Q: What surface of the target does the binder cover?

A: The target is a BolA-related protein, and the binder, a nanobody, lies across two of its helical stretches and the loops beside them. The patch mixes greasy side chains with charged ones and exposed backbone. The structures and binding outcomes discussed here all come from computer prediction, and none from an assay.

Q: These are the starting sequences, numbered straight along each chain rather than by an antibody scheme.

Target: MSAVPPEALRSKLESGLVSFKHADIIDSSSGCGMSYSIVVVADDFEGLNTLKRNRLVNSILAEEIAQLHAFSQKTLTSAQYLAQGGKIAANP

Starting binder: QVQLVESGGGLVQAGGSLRLSCAASGRISSNYVMGWFRQAPGKEREIVGAIDLVVDRTYYADSVRGRVTISRDYAQNTVYLQMNSLKPEDTAVYYCAAARRYLIKGFLGNLRGLYWGQGTQVTVSS

This is the structural model for those sequences.
Amino acid sequence: MSAVPPEALRSKLESGLVSFKHADIIDSSSGCGMSYSIVVVADDFEGLNTLKRNRLVNSILAEEIAQLHAFSQKTLTSAQYLAQGGKIAANP
Amino acid sequence: QVQLVESGGGLVQAGGSLRLSCAASGRISSNYVMGWFRQAPGKEREIVGAIDLVVDRTYYADSVRGRVTISRDYAQNTVYLQMNSLKPEDTAVYYCAAARRYLIKGFLGNLRGLYWGQGTQVTVSS
């Protein structure tokens, strides 16, 4: 019984971030949909410190996160993403 | 579950200013976007602007940029639209609207919000 499919997270990130660019969504519960680690790239994060970025993502994914055992996130602007070579994978 | 009540509409001369208020009742958390739309007779409804209640970021349509300001009052659970340098073309029914925060892209794209006020008439005479 899967709790949260990764498509649910992606759909809400895409609708909830005005300048959404990219997301890596990793099921850290071996495909059971109970724990996720994500990397999100969006220019909505410009001007926001890490706490505010996390609050924004948490508000977008509130219903999904409430069903998860564990959730971690890394939030980047386009500039930060490019500075890392544009190749960022979520680390559980 | 969310009810929105607009106020502050009326008649104003061109070049004047007007402040609209939208009081929200029900459980408006920081998990919402709120904004203002307007509809002139014979025209499609258009977004005027919005505020992201999670991080207090504002968005404005190009047609009104520089002439309007959206603000909020935490204590009264109210969002305001300050309009300056009003023109006869600004004559319309102005609607307050709200949606869950994850719907902001559709909200800004002039899709129907989840909650709408009944609207307030703004008439700008020359």
């Amino acid at each position: 019984m899967s709790a949260v499919p990764p498509e649910a997270l992606r759909s809400k990130l895409e609708s909830g971030l005005v300048s959404f660019k990219h997301a890596d969504i990793i099921d850290s519960s071996s495909g059971c949909g109970m724990s996720y680690s994500i990397v999100v790239v969006a220019d909505d994060f410009e001007g926001l410190n890490t706490l505010k970025r996390n609050r924004l993502v948490n508000s977008i994914l509130a219903e999904e996160i409430a069903q998860l055992h564990a959730f971690s996130q890394k939030t980047l602007t386009s500039a930060q993403y490019l500075a890392q070579g544009g190749k960022i994978a979520a680390n559980p | 579950q969310v009810q929105l009540v607009e106020s502050g509409g009326g008649l104003v001369q061109a070049g004047g200013s007007l402040r609209l208020s939208c009081a929200a009742s029900g459980r408006i958390s920081s998990n919402y976007v709120m904004g203002w739309f307007r509809q002139a007779p014979g025209k499609e409804r258009e977004i005027v602007g919005a505020i992201d209640l999670v991080v207090d970021r504002t968005y404005y349509a190009d047609s009104v940029r520089g002439r309007v300001t959206i603000s909020r009052d935490y204590a009264q659970n109210t969002v305001y639209l300050q309009m300056n340098s009003l023109k006869p073309e600004d004559t319309a029914v102005y609607y307050c609207a709200a949606a869950r925060r994850y719907l902001i892209k559709g909200f800004l794209g002039n899709l129907r919000g989840l909650y709408w006020g009944q609207g307030t008439q703004v008439t700008v005479s020359s």

Where do the binder's loops sit?

A: CDR1 meets the target's helix at S59. CDR2 runs from that helix toward the target's L48, E46 and D44, and also reaches V18. CDR3 covers the target's K12 to V18, along with I60 and E63. Each mutation is made in the binder and judged against the baseline, the best design up to that point.

Q: Is the Y59F mutant predicted to bind less well than the baseline?

A: No, about as well. The binder's Y59, in CDR2, rests against the target's V18, and phenylalanine does the same. Only the hydroxyl is removed, so the ring seems sufficient for this nonpolar contact. The baseline keeps Y59.

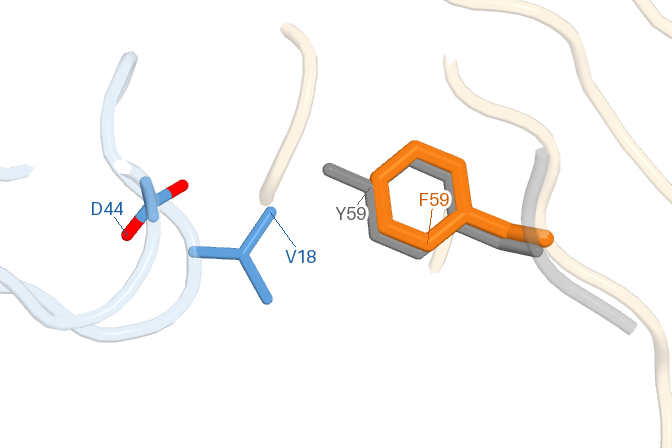
Y59F beside the target's V18 and D44, with the old side chain gray, the new one orange and target residues blue. In every panel, a dashed line is a polar contact in that particular model; only those that persist from model to model count as bonds in the text.

Q: How does V54Y with Y102I rate in the predictions: helpful, harmful or neutral?

A: Very harmful, and both are dropped. V54 in CDR2 nestles against the target's R55, L56 and S59. Y102 in CDR3 lies on the target's K12 and I60, and hydrogen bonds through its backbone to S15 and G16. The mutant has no reliable docked position. Tyrosine may be too large for the first site, or isoleucine too short for the second, but the pair cannot tell us which.

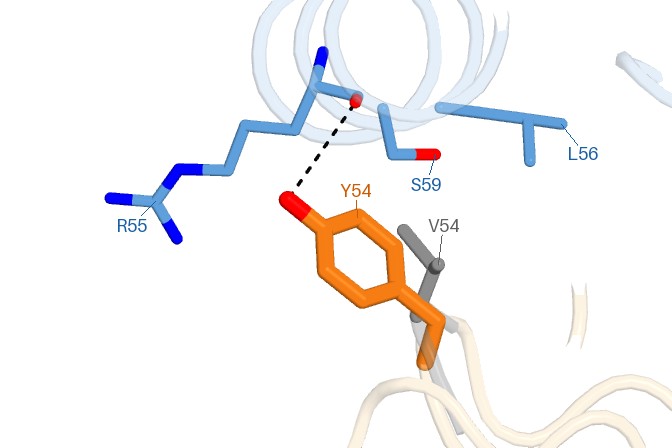
V54Y with the target's R55, L56 and S59.

Q: Is N31L a neutral change for predicted binding?

A: No, it is strongly detrimental, so N31 stays. This CDR1 asparagine sits against the target's S59, and with leucine the complex can no longer be placed with confidence. Leucine is of similar size but wholly nonpolar, and may be a poor neighbor for a serine hydroxyl.

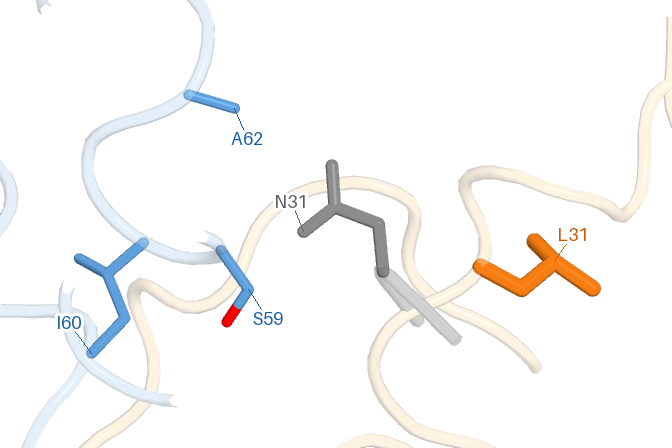
N31L laid onto the baseline's pose, near the target's S59, I60 and A62.

Q: Is the mutant with I104T and K105Y expected to bind less well?

A: Yes, far less well, and neither is kept. In CDR3, I104 covers the target's G16 and V18. K105 lies along S15 and V18 and hydrogen bonds to the backbone of E14 and S15. The mutant's placement is uncertain. Threonine offers less greasy surface and tyrosine replaces a flexible chain with a rigid ring, so either could be responsible.

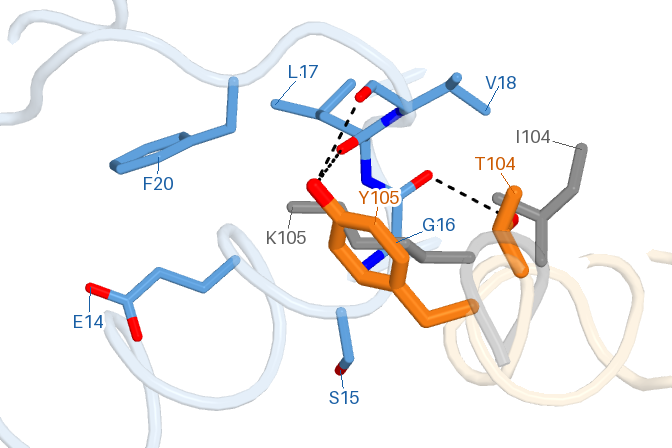
I104T and K105Y beside the target's stretch from E14 to V18.

Q: Rate R57T for predicted binding.

A: Neutral. R57 in CDR2 hydrogen bonds to the backbone of the target's D44 and E46, whereas threonine makes no lasting contact. Arginine is well suited to reaching backbone carbonyls, yet these bonds appear dispensable in this mutant. With nothing gained, R57 remains.

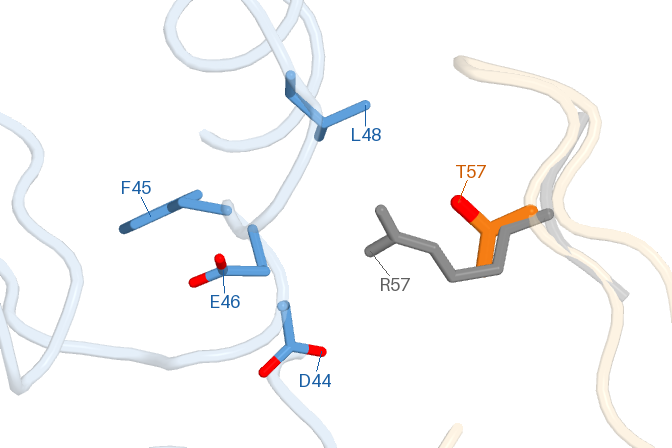
R57T near the target's D44, F45, E46 and L48.

Q: Is N31G predicted to be neutral?

A: Yes, and the baseline is unchanged. Glycine only grazes the target's S59, where asparagine packs against it. Since losing the side chain costs so little, leucine's trouble at this position probably comes from what it adds rather than from what it removes.

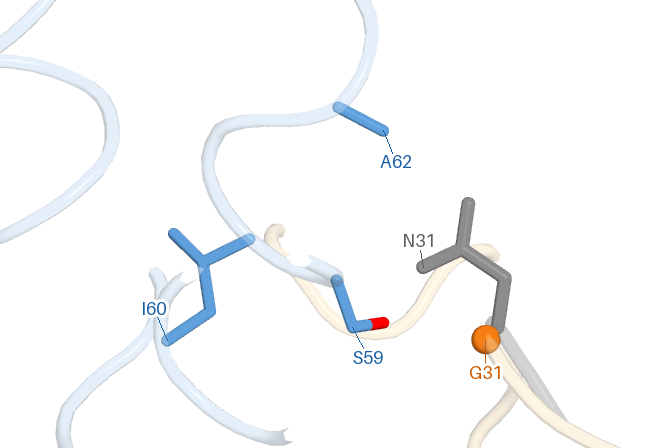
N31G near the target's S59, I60 and A62.

Q: Does R101Y together with I104R weaken predicted binding?

A: Yes, greatly, and both are discarded. R101 in CDR3 hydrogen bonds to the backbone of the target's G16, and I104 lies over G16 and V18. No trustworthy pose emerges for the mutant. A charge on a nonpolar patch is a plausible cause, as is a stiff ring at position 101, but neither is tested alone.

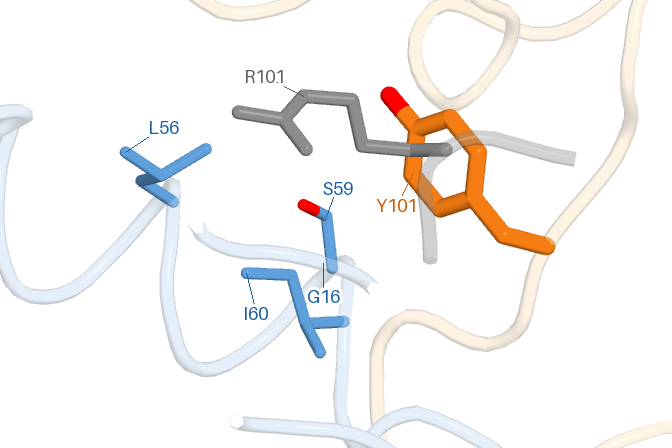
R101Y laid onto the baseline's pose, with the target's G16, L56, S59 and I60.

Q: What is the predicted verdict on L103I with L108M?

A: The pair hurts badly and is set aside. In CDR3, L103 only brushes the target's S15, while L108 leans on V18. Although both replacements are hydrophobic, the mutant finds no dependable position on the target. Those modest contacts do not explain so large a loss; a change in the loop's shape is one possibility.

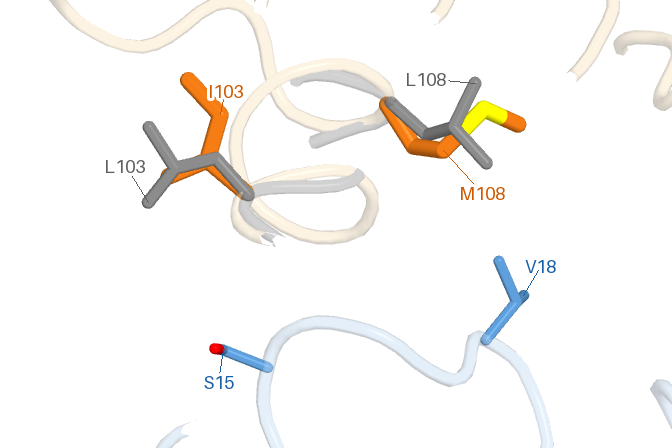
L103I and L108M with the target's S15 and V18.

Q: Is R57G neutral as far as modelled binding goes?

A: No, it is highly detrimental and is not retained. The hydrogen bonds to the target's D44 and E46 disappear, and glycine holds no steady contact. Threonine loses those same bonds without penalty, so contacts alone cannot account for this. Glycine's extra backbone freedom may loosen CDR2.

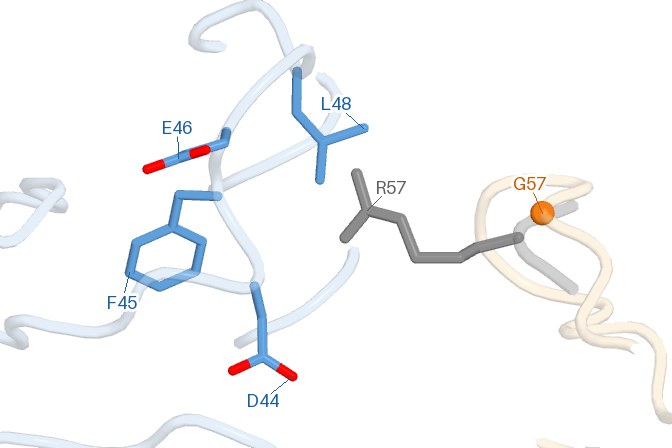
R57G near the target's D44, F45, E46 and L48.

Q: Is the L108F mutant computed to bind less well than the baseline?

A: Yes, plainly less well, so L108 stays. Leucine packs against the target's V18, but phenylalanine hardly reaches it. The backbone hydrogen bond between the binder's K105 and the target's S15 also goes. That suggests the larger ring nudges CDR3 out of position.

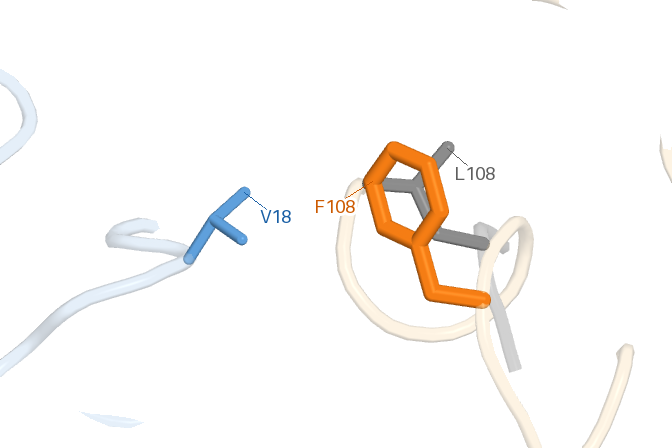
L108F beside the target's V18.

Q: Does I104L help, hurt or make no difference in the predictions?

A: It helps, and this mutant becomes the baseline. Leucine covers the target's G16 and V18 as isoleucine does, and the differences appear elsewhere. The binder's N31 trades packing against S59 for a hydrogen bond to it, R101 gains contact with the target's S59 and I60, and L108 comes away from V18. Leucine is just as greasy but branches farther from the backbone, which may let the loop settle more closely against the helix.

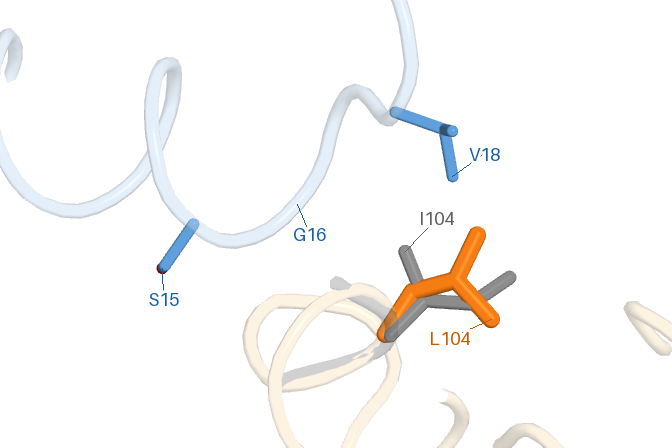
I104L with the target's S15, G16 and V18.

Q: Is V55I combined with R101I a neutral change in predicted binding?

A: No, it is beneficial, and both join I104L in the baseline. V55 in CDR2 touches the target's L48, and the longer isoleucine reaches K52 as well. At position 101, isoleucine gives up arginine's hydrogen bond to G16 and its contact with L56, but stays against S59 and I60. Elsewhere, the binder's N31 regains its packing on S59, and K105 loses its bond to the target's E14. Nonpolar side chains plausibly suit the surfaces around L48 and I60, though the gain cannot be assigned to either mutation.

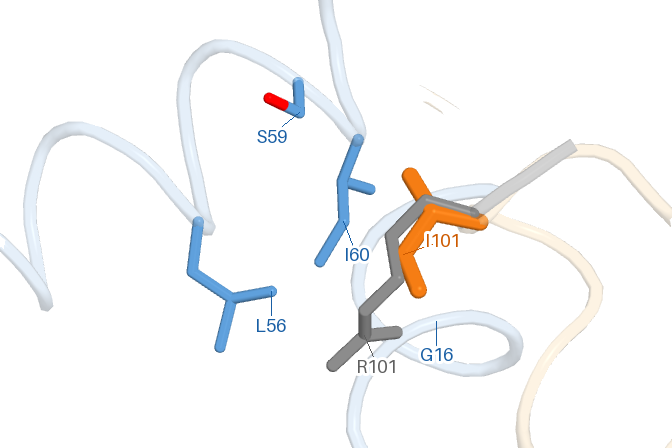
R101I with the target's G16, L56, S59 and I60.

Q: Is the mutant carrying Y32W and K105R predicted to bind less well?

A: No, just about as well, and neither is adopted. Position 32 in CDR1 has no persistent target contact with either ring. Arginine at 105 preserves lysine's backbone hydrogen bond to the target's S15 and its packing on S15 and V18. Both are long, flexible and positive, which may be why they serve alike.

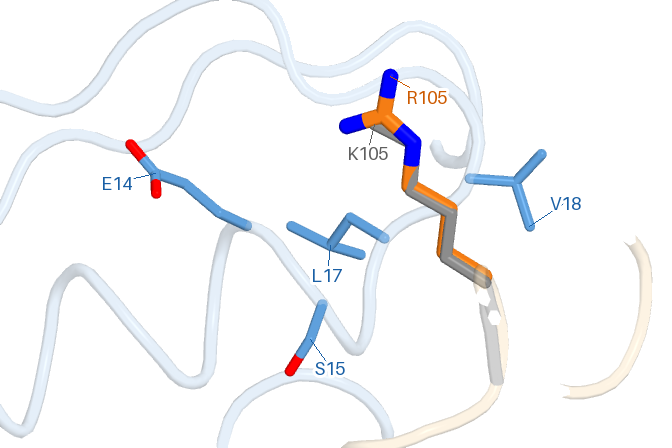
K105R with the target's E14, S15, L17 and V18.

Q: How do the predictions rate M34V with L114F?

A: Neutral, so the baseline stands. Neither position 34 in CDR1 nor position 114 in CDR3 stays in touch with the target, before or after. Both remain hydrophobic, and the binder seems to absorb the changes in size.

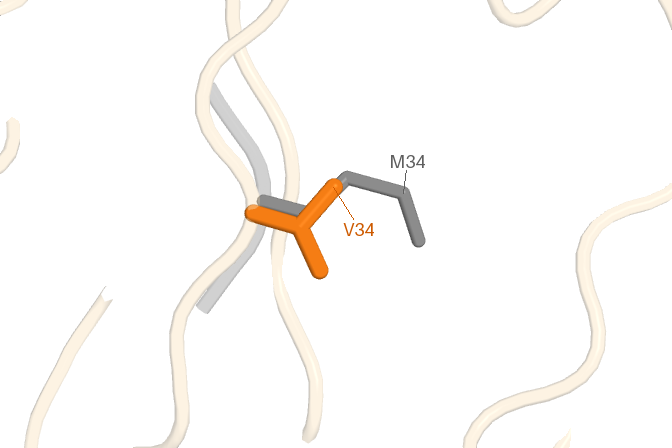
M34V, with no target residue close enough to be drawn.

Q: Is G106S expected to be neutral?

A: Yes, and G106 remains. This CDR3 glycine skims the target's S15, while serine makes no steady contact. The loop apparently accepts a small side chain here without gaining from it.

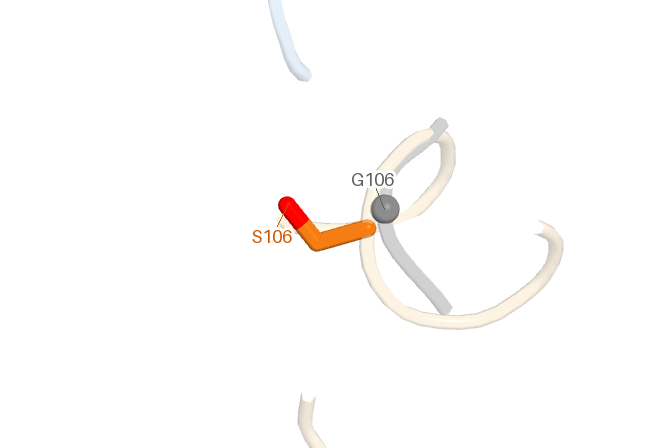
G106S, with no target residue near enough to appear.

Q: Does R57Q bind less well than the baseline, according to the predictions?

A: Yes, far less well, and it is not kept. In this baseline, R57 lies against the target's L48 as well as bonding to the backbone of D44 and E46. With glutamine, the binder has no confident placement. Lost charge or reach is an incomplete explanation, since threonine has neither and is tolerated, albeit in the starting design. The contacts leave this difference unresolved.

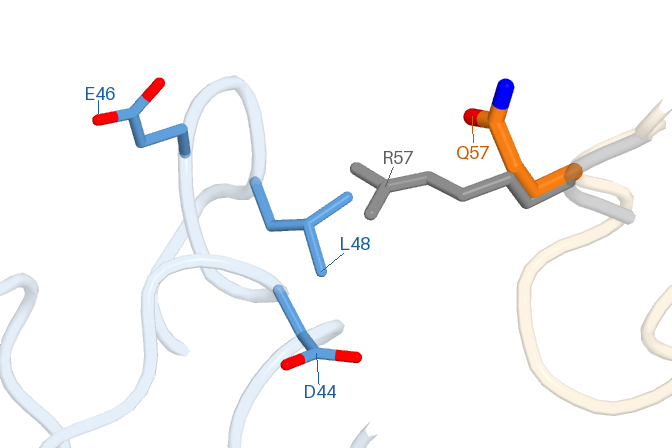
R57Q laid onto the baseline's pose, near the target's D44, E46 and L48.

Q: Which design comes out best overall?

A: The one carrying V55I, R101I and I104L. It is predicted to bind far better than the starting binder, and its modelled interface is confident.

Final binder: QVQLVESGGGLVQAGGSLRLSCAASGRISSNYVMGWFRQAPGKEREIVGAIDLVIDRTYYADSVRGRVTISRDYAQNTVYLQMNSLKPEDTAVYYCAAARIYLLKGFLGNLRGLYWGQGTQVTVSS

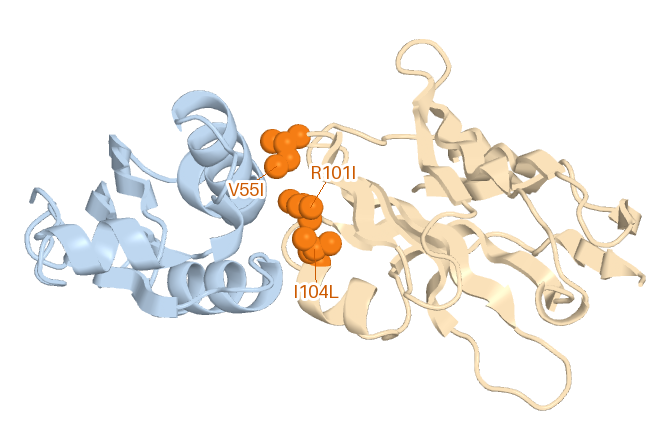
The whole final complex, with the target pale blue, the binder pale orange and the side chains that differ from the start as orange spheres.

Q: What does this target want from a binder?

A: The predictions favor aliphatic side chains on its nonpolar patches. Leucine at binder position 104 covers the target's G16 and V18, and is the one gain traced to a single mutation. Isoleucines at 55 and 101, favored as a pair, meet the target's L48 and K52, and its S59 and I60, respectively. The binder's V54 sits against R55, L56 and S59.

Polar contacts surround this packing. The backbone of the binder's Y102, L104 and K105 hydrogen bonds to the target's S15 and G16 region, while Y102 also rests on K12 and I60. The binder's R100 forms a salt bridge with E63, though it is never varied. Its N31 bonds to S59, and its R57 to the backbone of D44 and E46. There is latitude for phenylalanine at 59, glycine at 31, threonine at 57 and, in the pair tried, arginine at 105.

The predictions argue against leucine at 31, glycine or glutamine at 57, and phenylalanine at 108. They also disfavor the pairs V54Y with Y102I, I104T with K105Y, R101Y with I104R, and L103I with L108M, without singling out either member. Overall, they favor closely fitting hydrophobic side chains that leave CDR3's backbone paired with the target.